# Recognition of a DUF2249 domain by a nanobody

The target was a DUF2249 domain-containing protein from Pseudomonadota, possibly one domain of a longer chain: MSNAASVIDVRTIAPFERHARIFGQLDALAAGQSLQIVNDHDPVPLHMQLEGRAPGQFQWTYLRSGPDLWQIEITKKATAQAEDSCCSGGACCG

The starting nanobody was: QVQLVESGGGLVQVGGSLRLSCVVSGSIFSISLVGWYRQAPGKRREMVADIYPNGGTRYAGSVKGRFTISRDNAKKTSYLQMNNVKPEDTGVYYCRLTYLSIYWGQGTQVTVSS

Modelled complex:
Amino acid sequence: MSNAASVIDVRTIAPFERHARIFGQLDALAAGQSLQIVNDHDPVPLHMQLEGRAPGQFQWTYLRSGPDLWQIEITKKATAQAEDSCCSGGACCG
Amino acid sequence: QVQLVESGGGLVQVGGSLRLSCVVSGSIFSISLVGWYRQAPGKRREMVADIYPNGGTRYAGSVKGRFTISRDNAKKTSYLQMNNVKPEDTGVYYCRLTYLSIYWGQGTQVTVSS
């Protein structure tokens, strides 16, 4: 259980199942845990979905950047966003 | 299953206008990147325009200011408005849908005549 990442090879999953499978695992991540996605194209729309759904809560890191194989590591952050560190309690850093 | 059907291609005079449509079957349309690509005979397929789920767009330099991509999520349809067309715009135009898979349409021919 010391392994930080599960791996989903999207290429092996039926297209209509891919979204639910990926977000099911992302929703289950604890802080500091990661999910790796292997895909045959840059999953920009997935990145946009993730940022729209959970802004600042995940780190997106390219492990491989094509052209034929894309591998991304998505890590649940221990400290999600600057809201608590900058503007929490009415004090703002600027 | 996801299928893409382009329509609206045909013959258009230089300087004229044409609107292409891409109707998509599938629930993933609204969260997908939609792209229009074209291929002239003897040339590689090239990007023409992209529209992201949030409505953001980008264009190839050769069509910027002349073509406009749009999407209607309720109709699961993307449009490519081609204005002030030039002979070099002639080719087969393909719709491309991308989320976690890539899907292509069969293409629609656009021919610009003088």

The site comprised the target's helical residues Val10, Pro15, Arg18, His19, Ile22, Phe23, Val44, Pro45, Leu46, Met48 and Gln49, strand residue Asn39, and loop residues His41, Asp42 and Pro43. The nanobody met it with all three of its binding loops, CDR1 to CDR3. Residues are numbered sequentially along each chain, without an antibody numbering scheme.

All structures and binding outcomes here were predicted by computer, and none was measured in an experiment. Each round tested a replacement against the working design, the best one up to that point.

## Round 1: Tyr52 to Met

The nanobody's Tyr52, in CDR2, lay against Val44 and Met48 of the target. Replacing it with methionine was predicted to destabilize the complex, and the tyrosine stayed. The variant could not be placed reliably, so its contacts were unknown. A flexible chain may have covered this nonpolar patch less well than the tyrosine ring.

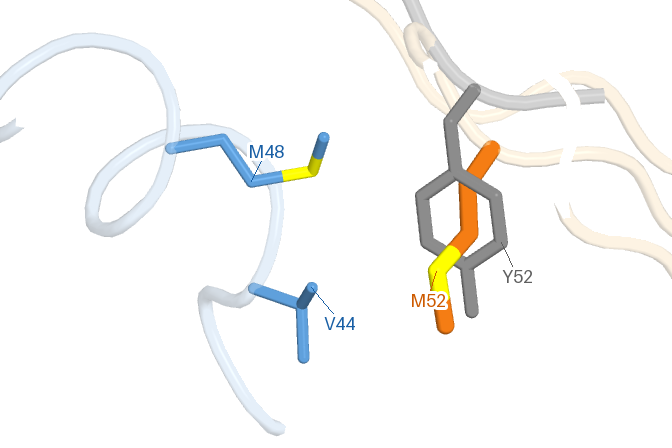
Tyr52 to Met near target Val44 and Met48, with the old side chain in gray, the new one in orange and target residues in blue. Each close-up shows one of several predicted models, with close polar atoms joined by dashes; the text counts only contacts that most of the models share.

## Round 2: Leu100 to Phe

Leu100 in CDR3 touched the target's Arg18, His19, Ile22 and Leu46, and its backbone hydrogen-bonded to Arg18. With phenylalanine there, predicted binding was greatly reduced, and the replacement was dropped. No dependable binding geometry emerged. Both residues are hydrophobic, which suggested that size and shape also mattered here.

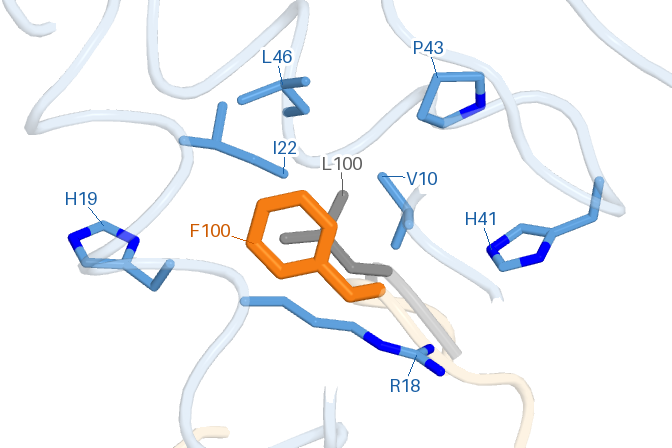
Leu100 to Phe, with target residues including Arg18, His19, Ile22 and Leu46.

## Round 3: Ile31 to Val

In CDR1, Ile31 rested on the target's Gln49. The valine variant was inferior by the score and was set aside. Its position on the target was uncertain, but a side chain one carbon smaller may have reached Gln49 less easily.

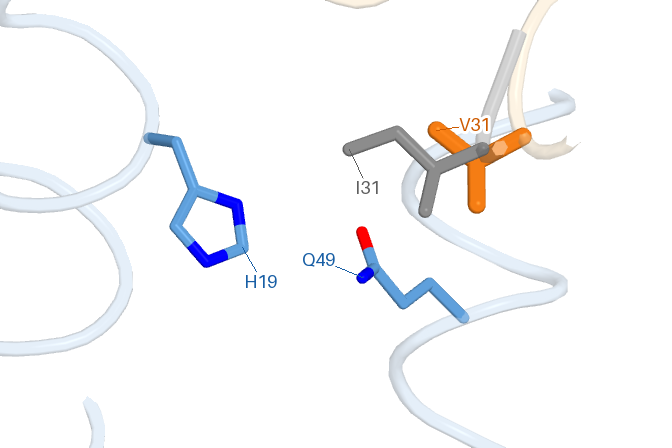
Ile31 to Val, with target His19 and Gln49.

## Round 4: Tyr99 to His

Tyr99 in CDR3 contacted the target's His19, Pro45, Leu46 and Gln49. It hydrogen-bonded to His19 and, through its backbone, to His41. Histidine was predicted to be very harmful and was not adopted. Without a reliable model, the cause could only be inferred: the smaller, more polar ring probably could not match tyrosine's reach and nonpolar surface.

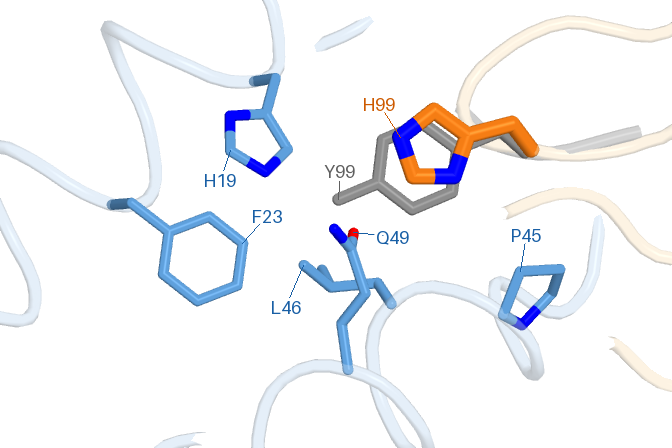
Tyr99 to His, with target His19, Phe23, Pro45, Leu46 and Gln49.

## Round 5: Tyr99 to Trp

The same tyrosine, lying among the target's His19, Pro45, Leu46 and Gln49, was changed to tryptophan. This was predicted to destabilize the complex severely, so Tyr99 remained. Again the arrangement was unresolved. Since smaller and larger rings both fared poorly, the site seemed to favor tyrosine's particular dimensions and hydrogen bonding.

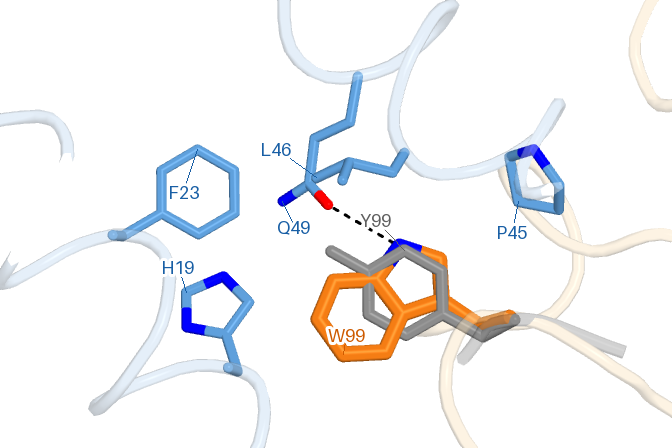
Tyr99 to Trp, with target His19, Phe23, Pro45, Leu46 and Gln49.

## Round 6: Tyr52 to Trp

Tryptophan was tried in place of Tyr52, the CDR2 residue covering target Val44 and Met48. Predicted binding was reduced, and the working design stood. The model gave no trustworthy contacts. Taken with the methionine result, this suggested that tyrosine's shape suited the patch in a way that hydrophobic bulk alone did not.

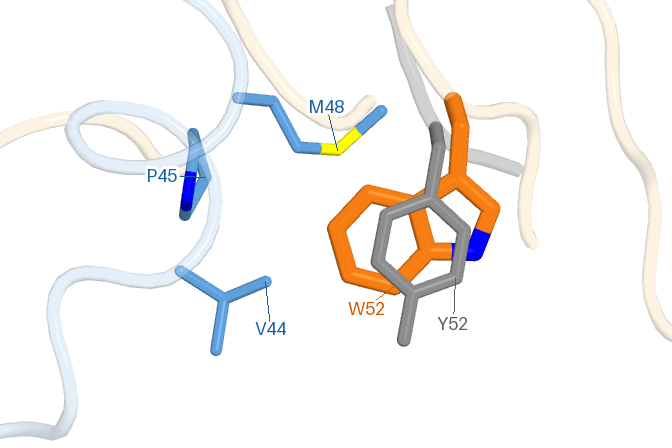
Tyr52 to Trp, with target Val44, Pro45 and Met48.

## Round 7: Leu100 to Thr

Threonine replaced Leu100, which adjoined the target's Arg18, His19, Ile22 and Leu46. The variant was far inferior by the score and was discarded. It had no well-defined placement. Short and partly polar, threonine was probably a poor substitute for leucine beside the greasy Ile22 and Leu46.

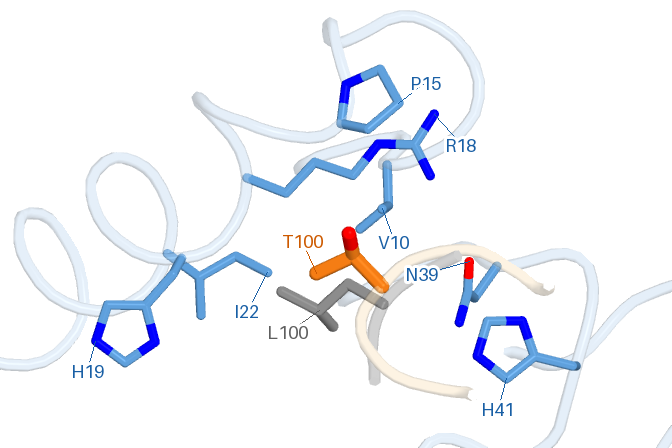
Leu100 to Thr, laid onto the earlier design's pose, with target residues including Arg18, His19 and Ile22.

## Round 8: Thr98 to Asp

Thr98 in CDR3 leaned against the target's loop residue His41. Aspartate in its place was predicted to stabilize the complex, and it entered the working design. Asp98 kept the contact and added a hydrogen bond to His41. A carboxylate is a good acceptor for a histidine ring NH, and this pairing likely accounted for the gain.

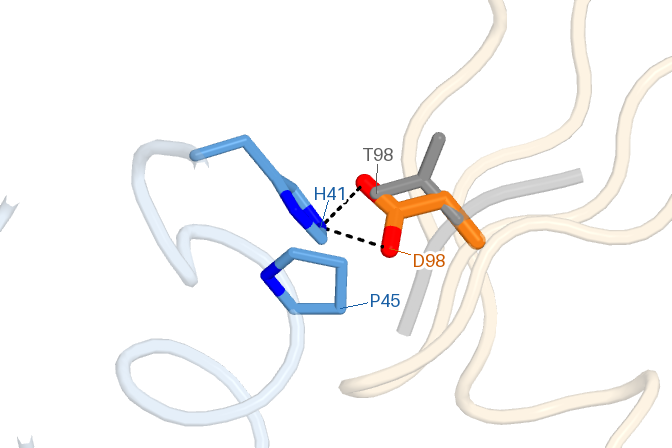
Thr98 to Asp, with target His41 and Pro45.

## Round 9: Leu33 to Ile

Leu33 in CDR1 only grazed the target's Pro45. With isoleucine, predicted binding was essentially unchanged, so leucine was retained. Ile33 settled against both Val44 and Pro45, but the nanobody's Asp98 lost its close packing with His41. The gain and the loss may have cancelled.

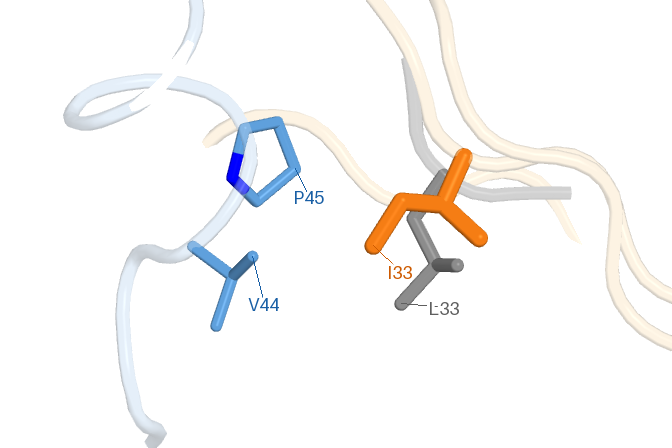
Leu33 to Ile, with target Val44 and Pro45.

## Round 10: Ser32 to Phe

Ser32, also in CDR1, made marginal contact with target Pro45. Phenylalanine here was predicted to be harmful and was not kept. The ring found no lasting partner on the target, and the neighboring Ile31 lost its contact with Gln49. The added bulk may have disturbed the loop while offering nothing in return.

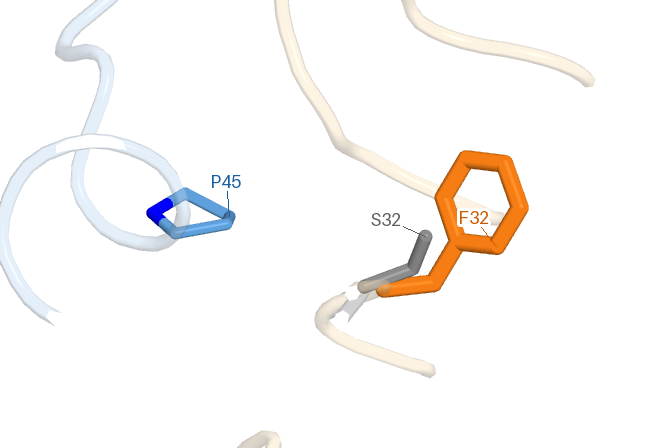
Ser32 to Phe, with target Pro45.

## Round 11: Ser32 to Ala

The same serine, at the fringe of target Pro45, was changed to alanine. This was predicted to be harmless but brought no advantage, and serine stayed. Ala32 had no persistent contact with the target. The serine hydroxyl apparently contributed little.

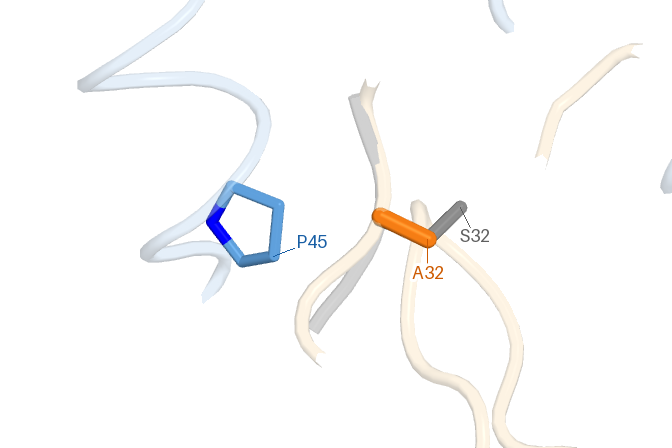
Ser32 to Ala, with target Pro45.

## Round 12: Leu100 to Thr

Threonine was tried at position 100 again, now alongside Asp98. In this working design, Leu100 touched the target's Arg18, Ile22 and Leu46, with a backbone hydrogen bond to Arg18. Predicted binding was sharply reduced, and leucine was kept.

This time the contacts could be read. Thr100 preserved both the backbone bond and the packing with Arg18, but no longer reached Ile22 or Leu46. That pointed to the hydrophobic contacts as an important part of leucine's contribution.

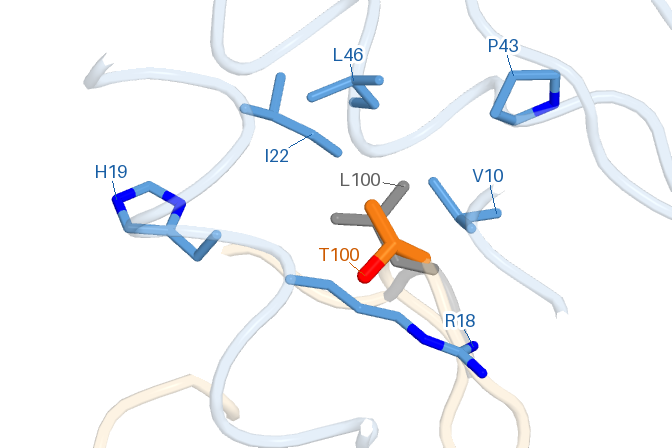
Leu100 to Thr, with target residues including Arg18, Ile22 and Leu46.

## Round 13: Ser101 to His

Ser101 in CDR3 touched the target's Pro15 and hydrogen-bonded to Arg18. The histidine variant was superior by the score and became the working design, with Asp98 carried along. His101 lay against Pro15 but made no hydrogen bond to Arg18. A flat ring may have covered the proline better, although the contacts alone did not explain the improvement.

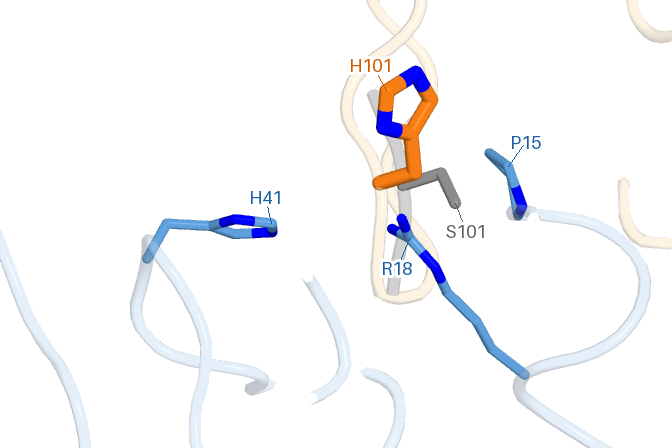
Ser101 to His, with target Pro15, Arg18 and His41.

## Round 14: Ser32 to Ala

In the design carrying Asp98 and His101, Ser32 had no consistent contact with the target. Changing it to alanine left predicted binding about the same, and the replacement was not carried forward. Ala32 merely brushed Pro45. Either small residue seemed to serve at this edge of the interface.

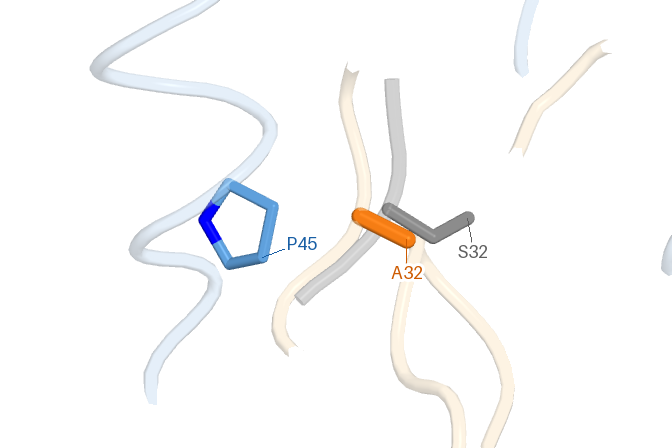
Ser32 to Ala, with target Pro45.

## Round 15: Ile102 to Thr

Ile102 in CDR3 sat against the target's His41. Threonine was predicted to destabilize the complex greatly, and isoleucine remained. Thr102 made only glancing contact with His41. Both side chains branch at the beta carbon, so the loss probably reflected threonine's shorter reach and greater polarity.

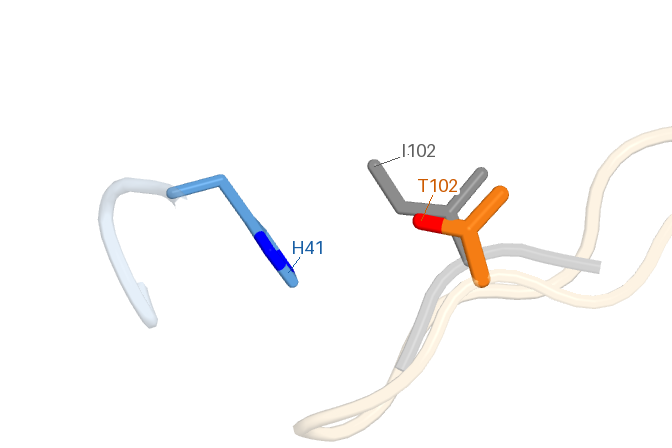
Ile102 to Thr, with target His41.

## Round 16: Leu100 to Tyr

Tyrosine replaced Leu100, which still met the target's Arg18, Ile22 and Leu46 and bonded to Arg18 through its backbone. The replacement was predicted to be very harmful and was rejected.

Tyr100 kept those interactions, extended to His19, Pro45 and Gln49, and hydrogen-bonded to Gln49. The nanobody's Leu33 also gained contact with target Val44. However, Tyr99 lost both its hydrogen bond and its packing with His19, and Ile31 lost touch with Gln49. The larger ring appeared to intrude on its neighbors' partners, and similar crowding could explain the earlier phenylalanine result.

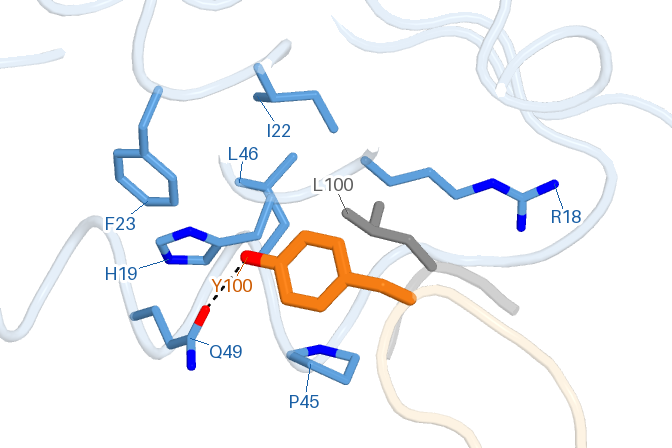
Leu100 to Tyr, with target residues including Arg18, His19, Ile22, Leu46 and Gln49.

## The resulting design

The best design combined Thr98 to Asp with Ser101 to His. It was far superior to the starting nanobody by the score, although its predicted interface was only moderately certain.

Its sequence was: QVQLVESGGGLVQVGGSLRLSCVVSGSIFSISLVGWYRQAPGKRREMVADIYPNGGTRYAGSVKGRFTISRDNAKKTSYLQMNNVKPEDTGVYYCRLDYLHIYWGQGTQVTVSS

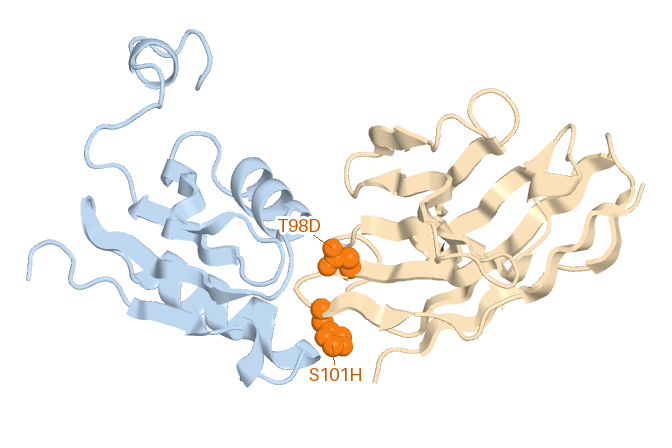
The whole final complex, with the target in pale blue, the nanobody in pale orange and the side chains that differ from the start as orange spheres.

## What the target wants from a binder

The predictions favored an interface carried mainly by CDR3. Position 99 called for tyrosine, hydrogen-bonded to target His19 and lying against Pro45 and Leu46. Position 100 called for a medium aliphatic side chain, leucine, reaching Ile22 and Leu46 while its backbone bonded to Arg18. The target's His41 was best served by a hydrogen-bond acceptor, Asp98, together with the nonpolar Ile102. Beside target Pro15, histidine was preferred to serine at position 101.

The other loops gave support. Tyr52 covered the target's Val44 and Met48, the untested Pro53 and Asn54 also touched Met48, and Ile31 reached Gln49. Serine or alanine sufficed at position 32, as did leucine or isoleucine at 33.

The predictions disfavored smaller side chains at 31, 100 and 102, aromatic bulk at 32 and 100, and every substitute tried for Tyr52 or Tyr99. Extra contacts brought no predicted benefit when they came at the expense of those that neighboring residues already made.